Minibinder design against a DUF5655 domain-containing protein

A tryptophan on a target loop, cradled between two helices of the starting binder, is the most distinctive residue of this site. The target is a DUF5655 domain-containing protein from Alphaproteobacteria, and the binder is a helical miniprotein of 78 residues. All structures and outcomes here are computed, and none has been tested by experiment.

Target sequence: MTDSAEASLELIIERIEREYSNFSVSSRWGRRQLMLDRKMFATFSELDMSFKLGEDQLRQAYSIDGAETWNPKGRKNPPRSWVMVPVSQNRHWMPLALEAAEYLSKSGS

Starting binder: QYTEEERADIREIIQEARKAIAQGNPDLVSEAAQIYLFSLARRKGNPELKKLLRDLALAESDEEKLAVLRRIIAELEQ

Predicted starting complex, target first:
Amino acid sequence: MTDSAEASLELIIERIEREYSNFSVSSRWGRRQLMLDRKMFATFSELDMSFKLGEDQLRQAYSIDGAETWNPKGRKNPPRSWVMVPVSQNRHWMPLALEAAEYLSKSGS
Amino acid sequence: QYTEEERADIREIIQEARKAIAQGNPDLVSEAAQIYLFSLARRKGNPELKKLLRDLALAESDEEKLAVLRRIIAELEQ
């Protein structure tokens, strides 16, 4: 198995498809958007993935080397924020994608 | 410094931002557009664009958000 970004994404998609019947993938601006019911929880490029996470998961993601929060709040206690994780840390992509999907599925209504 | 594909993507996002400004509705600029620009700023080494995207997120009023969007457009059009 290759360490390529595409190989990592393929495994993530296969895993999420098994659990979420409302999962879909689209492409825009050279990025793939991972969605539940057309709501994006993660995006992919060959250089990075970004994940929309709740507070607890965001805190854990801060320790990943090279990760950058793109925090639309920037506040001490943001309810949700994005974290971008470089491909050099792609071993973290699968657990973060699962966390982001779970968080979105539970916050839907 | 931007590829031809990147320039086309940037034009689309600037159109979203201009529409948001014209309608007074900053929410017209999608999260997907903001994530694209953040990744672009990282790839191109553009700390000002990255800062502006964080300022957009930190803005507490629609008026402040629209002001930041104008700065983002200016940065992208340099």

That tryptophan is target W29, surrounded by binder D9, E12 and I13 from helix 1 and A33 and Y36 from helix 2. Helix 2 continues across the target's strands and meets target W70, W82 and M84, while helix 3 faces the loop carrying target E68 and T69. Each round alters the incumbent, the best design so far, and is judged against it.

Round 1. S39R is predicted to impair binding severely. The incumbent's serine, on helix 2, hydrogen bonds to target R31 and D48 and rests against target M84. The arginine variant yields no reliable complex, so its contacts are unknown. A long cationic side chain probably fits poorly in a space suited to serine, especially beside a target arginine.

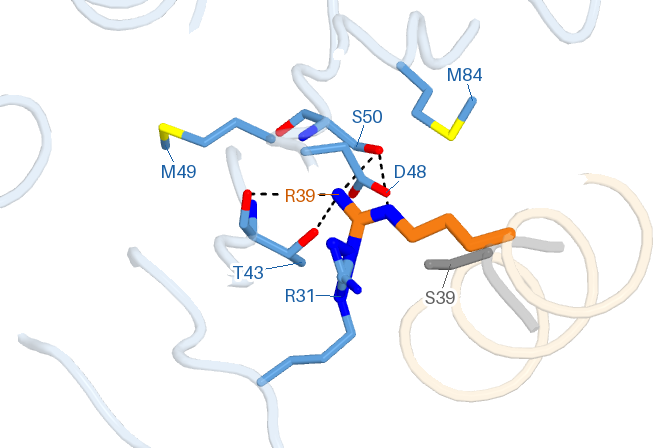
S39R near target R31, D48 and M84, with the old side chain in gray, the new one in orange and target residues in blue. The close-ups each come from a single predicted structure, whose polar contacts are dashed; the text goes by what most predictions agree on, which may be fewer bonds.

Round 2. R54L is disfavored by the calculation. On helix 3, the arginine forms a salt bridge with target E68 and a hydrogen bond to the backbone of target T69. Leucine can make neither and leans on target W70 instead, while binder S39 loses its bond to target R31. The nonpolar contact seems a poor trade for those polar links.

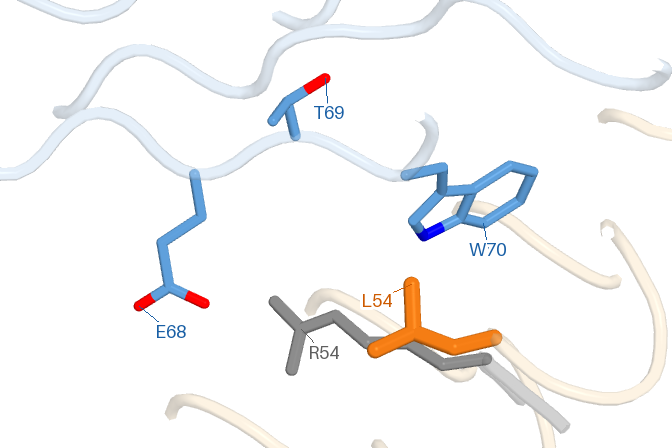
R54L with target E68, T69 and W70.

Round 3. L53W brings a large predicted loss in binding. The helix 3 leucine only grazes target W70, whereas tryptophan lies against it. Binder R42 gains contact with target E68, but binder R54 loses its hydrogen bond to the target backbone at T69. The bulky ring may disturb how helix 3 meets this loop.

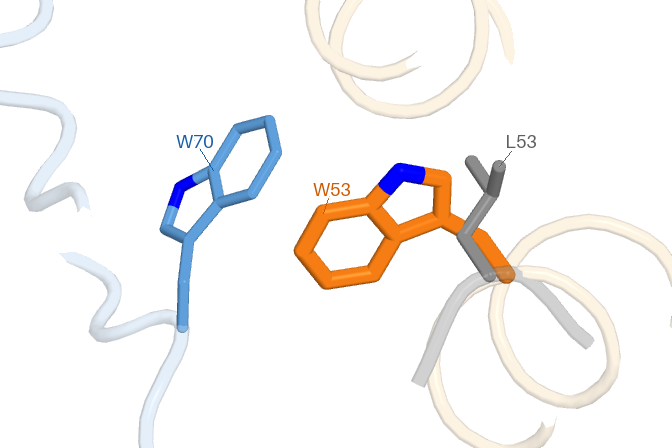
L53W beside target W70.

Round 4. F38L is predicted to impair binding. The phenylalanine reaches from helix 2 to target E68, W70 and M84, and leucine keeps only W70. Binder R54 also loses its links to target E68 and T69. The broad ring plausibly fills the space between strand and loop, supporting the polar contacts nearby.

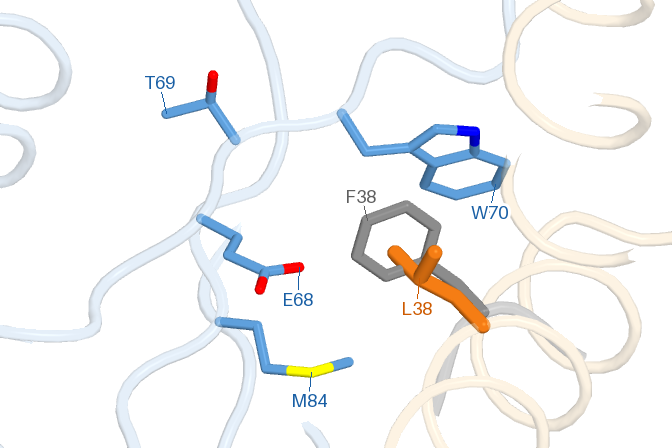
F38L among target E68, T69, W70 and M84.

Round 5. Y36R + L53F is strongly disfavored, and the calculation finds no dependable placement for the binder. The pair removes a tyrosine that lies against target W29 and enlarges the leucine near target W70. Round 3 makes an aromatic residue at 53 suspect, but either change could be responsible.

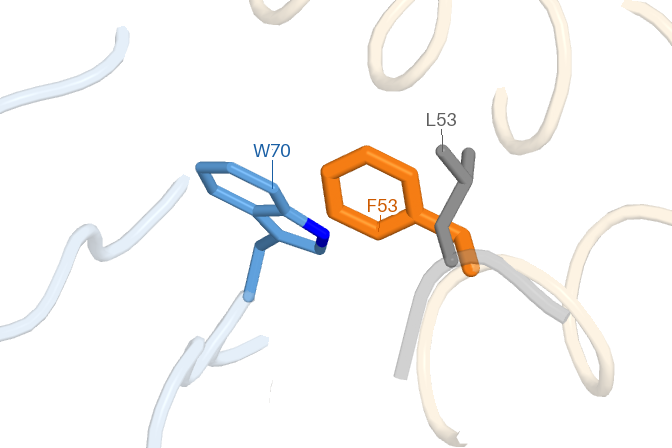
L53F near target W70, with the variant superimposed on the earlier design's pose.

Round 6. With A32P + Q34E, predicted binding falls sharply. Proline presses against target W29, Q33 and M40, which alanine only brushes, while glutamate gives up most of the glutamine's contact with target W70. Proline may strain helix 2, and the new charge may be unwelcome beside a tryptophan, but the two effects cannot be separated.

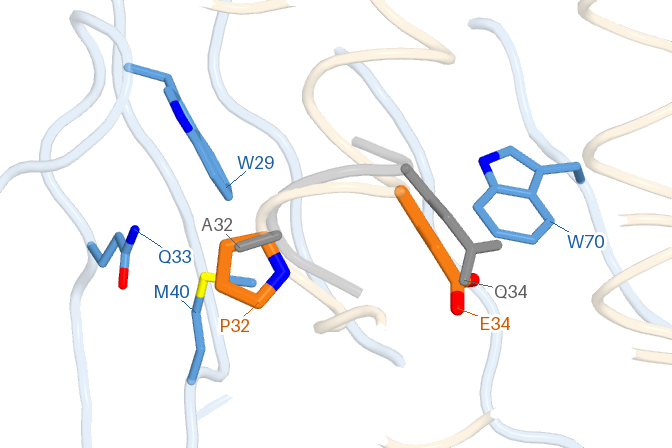
A32P + Q34E with target W29, Q33, M40 and W70.

Round 7. D9N is predicted to improve binding, and this variant becomes the incumbent. Aspartate and asparagine both sit against target W29 from helix 1, so the contacts do not explain the gain. One possibility is that a neutral amide is easier to accommodate beside the indole ring than a carboxylate of similar size.

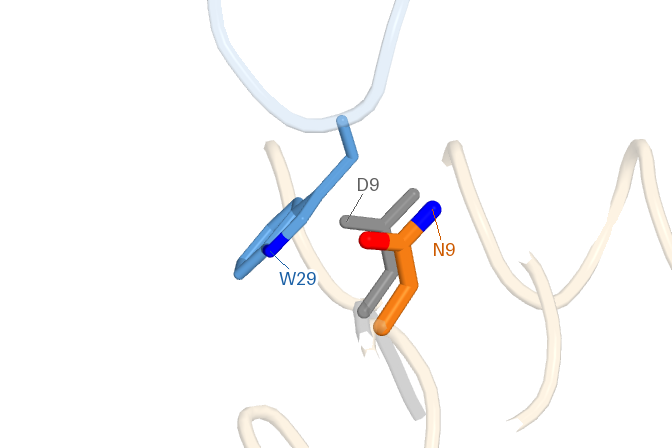
D9N beside target W29.

Round 8. R42M leaves predicted binding about the same and is not kept. In the current incumbent, this helix 2 arginine lies along target E68 without the salt bridge seen at the start. Methionine makes the same contact, suggesting that a long, flexible side chain suffices here.

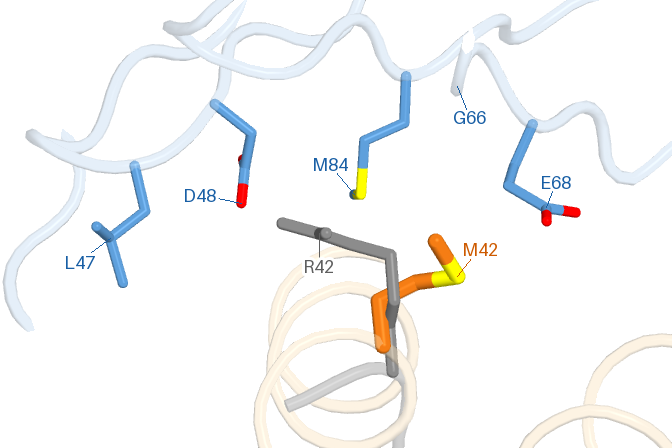
R42M near target L47, D48, E68 and M84.

Round 9. The calculation heavily disfavors E31K + R54F. Binder E31, on helix 2, forms a salt bridge with target K52 and both touches and hydrogen bonds to target W82. Lysine contacts target M40 and W82 but loses the polar links and brings positive charge close to target R80. Phenylalanine at 54 trades the bonds to target E68 and T69 for contact with W70 and P72. Both changes could contribute, and new contacts from binder E12 and I35 do not compensate.

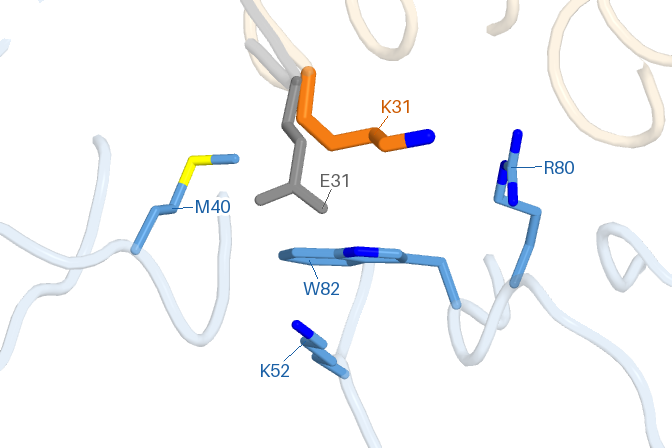
E31K among target M40, K52, R80 and W82.

Round 10. A17M + L58F is favored by the calculation, and both changes pass into the new incumbent. Position 17, on helix 1, has no lasting target contact with either side chain. On helix 3, L58 reaches only target N71, while phenylalanine also spreads over target R75, P78 and P79. Binder E31 gains a salt bridge and Q34 a hydrogen bond, both with target R80. Binder I35 meets target T43, though F38 leaves target E68. An aromatic face against prolines and an arginine is a plausible source of the gain, but neither change is tested alone.

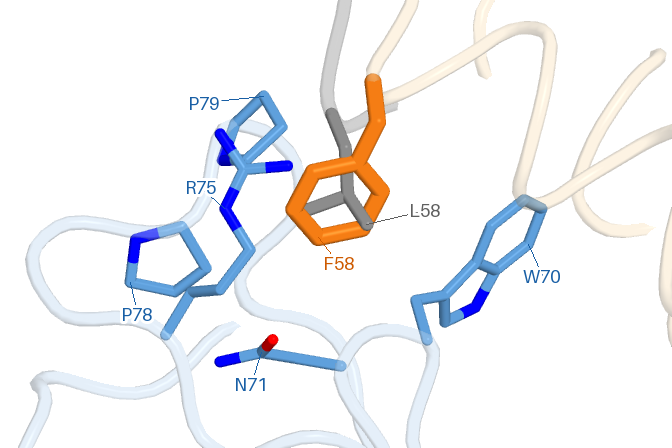
L58F with target W70, N71, R75, P78 and P79.

Round 11. A32T + F58H is predicted to impair binding greatly, with no trustworthy complex emerging. Threonine adds a branched side chain where alanine skims target W29, Q33 and M40. Histidine puts a smaller, more polar ring where phenylalanine covers the target loop around P78 and P79. Crowding or poorer coverage could each account for the result.

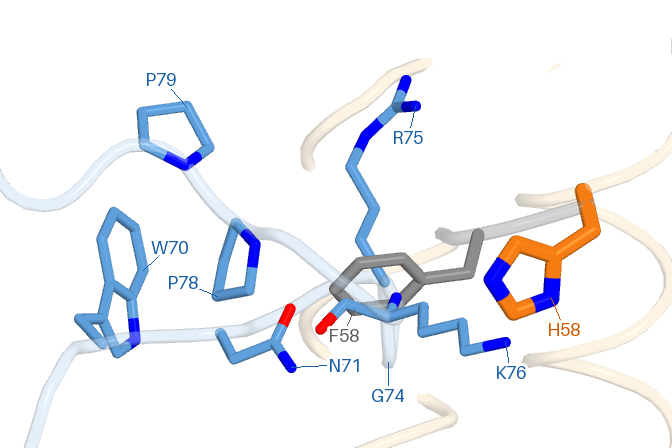
F58H near target N71, R75, P78 and P79.

Round 12. A32Q + F58D is also strongly disfavored. The binder shifts on the target, with glutamine against target W29 and Q33 and aspartate only skirting target R75 and K76. Binder E31 leaves target R80 and W82 for a salt bridge with target K73, which binder Q34 now touches, and binder I35 meets target W70. The new contacts apparently cannot replace the old arrangement, though which change drives the shift is unclear.

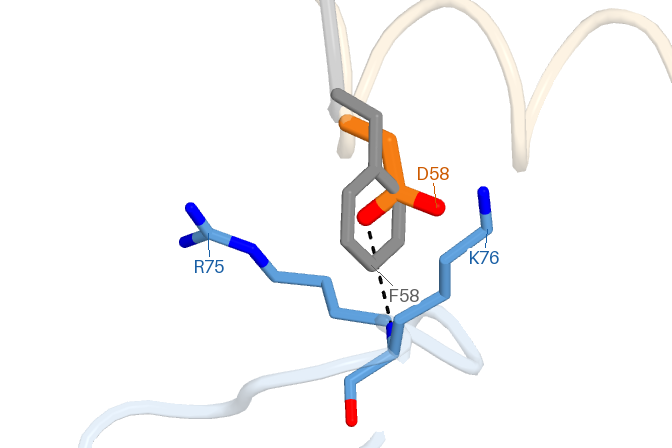
F58D near target R75 and K76, with the old binder superimposed on the new pose.

Round 13. I13V makes no appreciable difference to predicted binding, so the incumbent stands. Valine preserves the helix 1 contact with target W29, while binder E12 settles against that ring and binder A32 against target M40. This side of the tryptophan seems to accept either branched hydrophobic residue.

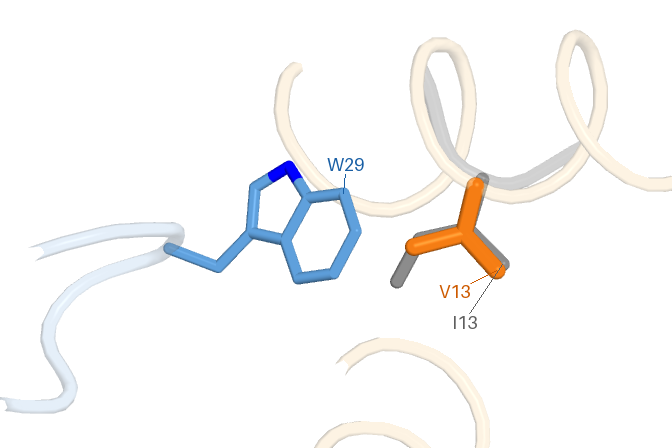
I13V beside target W29.

Round 14. For K50Y + F58H, the calculation predicts much poorer binding and cannot place the binder with confidence. Binder K50, on helix 3, lies along target E68 and forms a salt bridge that tyrosine cannot make. Histidine again replaces the ring covering the target prolines. Its recurrence from round 11 casts suspicion on it without isolating its effect.

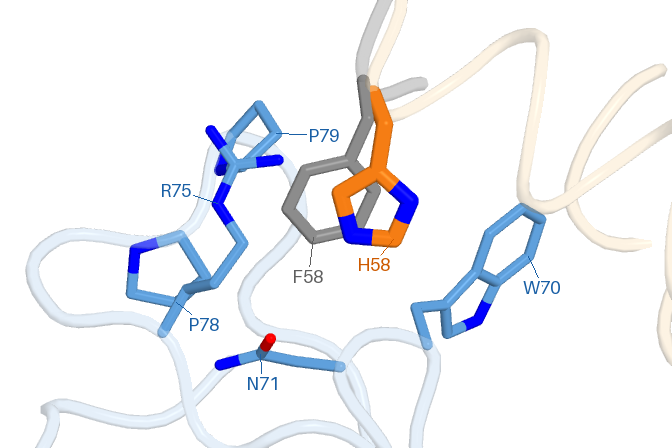
F58H near target N71, R75, P78 and P79, with the variant superimposed on the earlier design's pose.

Round 15. E31H is predicted to impair binding by a wide margin. Histidine keeps the contact and hydrogen bond with target W82 but loses the salt bridges to target K52 and R80. Binder Q34 also lets go of target R80, and contacts around target E68 and W70 rearrange. Since the W82 interactions survive, negative charge appears to be what matters, in keeping with round 9.

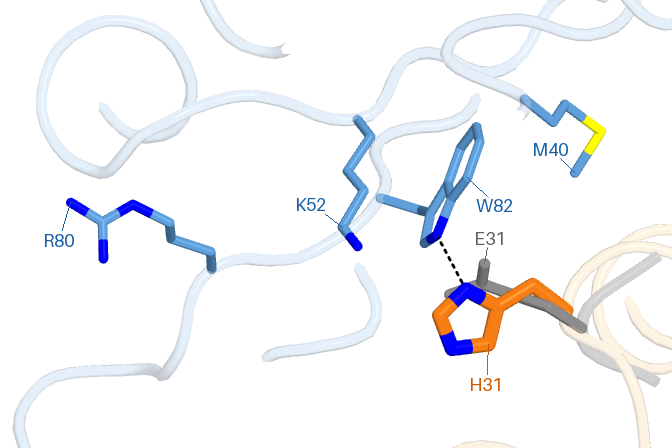
E31H among target M40, K52, R80 and W82.

Round 16. The calculation disfavors S39T. Threonine retains a hydroxyl, yet it loses the hydrogen bonds to target R31 and D48 and makes only glancing contact with them and with target M84. Nearby contacts reshuffle, with binder R42 moving from target E68 to M84 and binder I35 leaving target T43. As in round 1, the site seems too tight for more than serine.

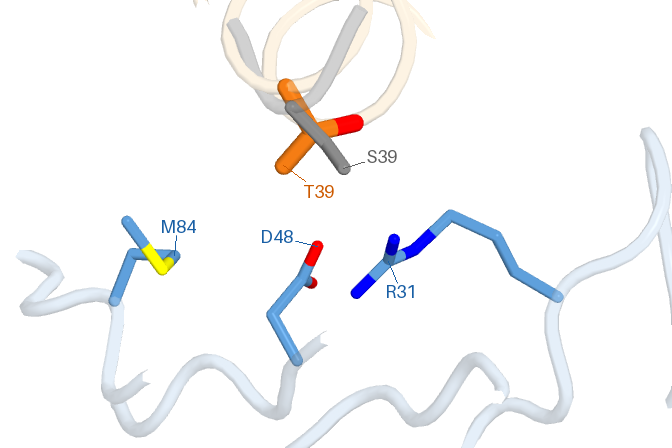
S39T with target R31, D48 and M84.

Round 17. S39T + F58A causes a steep drop in predicted binding and gives no credible complex. Alanine removes the ring that spans target N71, R75, P78 and P79. Because S39T alone is less damaging, losing that ring probably adds to the harm, at least alongside the threonine.

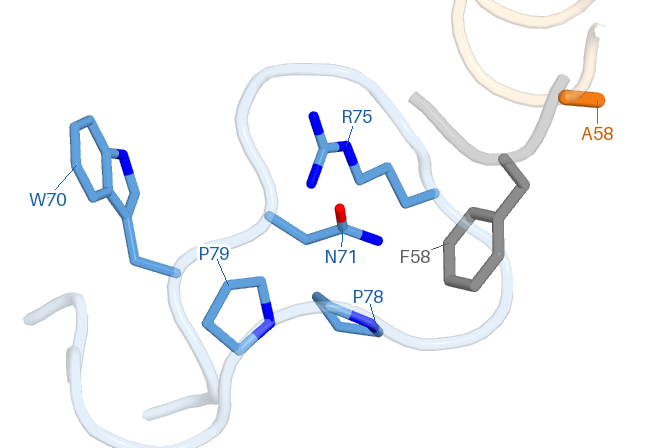
F58A near target W70, N71, R75, P78 and P79.

Round 18. I35K is strongly disfavored, and the binder's position becomes uncertain. The helix 2 isoleucine nestles against target T43 and W82 in the middle of the interface. Lysine would probably bury a charge there with no acidic partner, on a face that already carries target R31 and K52.

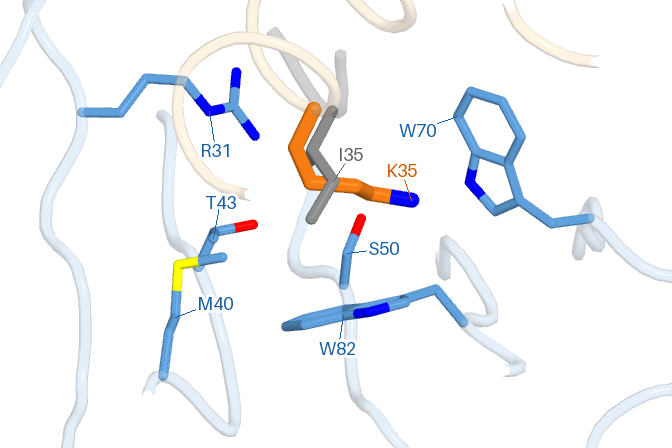
I35K among target R31, M40, T43, S50, W70 and W82.

The best design overall is the incumbent from round 10. It carries D9N + A17M + L58F and is predicted to bind far better than the starting design.

Final binder: QYTEEERANIREIIQEMRKAIAQGNPDLVSEAAQIYLFSLARRKGNPELKKLLRDLAFAESDEEKLAVLRRIIAELEQ

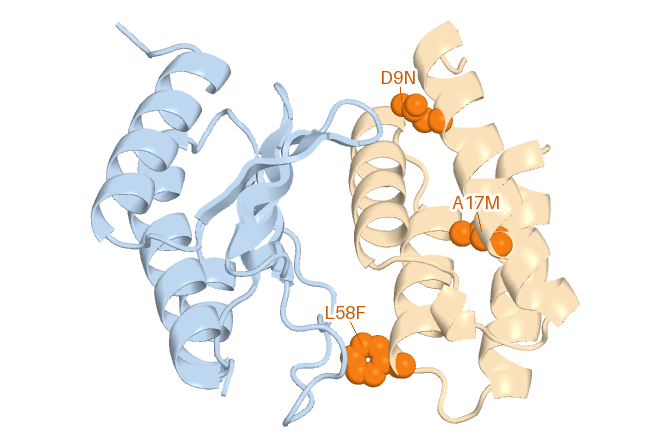
The whole final complex, with the target in pale blue, the binder in pale orange and side chains that differ from the start as orange spheres.

For this target, the predictions favor a binder whose helix 2 closely matches the strands beneath it. That means glutamate at binder position 31 for target K52, R80 and W82, hydrophobic isoleucine at 35, phenylalanine at 38 for target W70 and M84, and a small serine at 39 for target R31 and D48.

Around target W29, they favor neutral asparagine over aspartate at binder position 9 and accept isoleucine or valine at 13. On helix 3, they favor arginine at 54 to hydrogen bond with the target backbone, and a modest leucine at 53. Phenylalanine at 58 over the target prolines, lysine at 50 beside target E68, tyrosine at 36 and alanine at 32 also look worth keeping, though that evidence comes only from paired changes. Position 42 tolerates methionine.

The predictions argue against removing the negative charge at 31, placing a charge at 35, shrinking 38, enlarging 39 or 53, and trading the polar links at 54 for hydrophobic contact.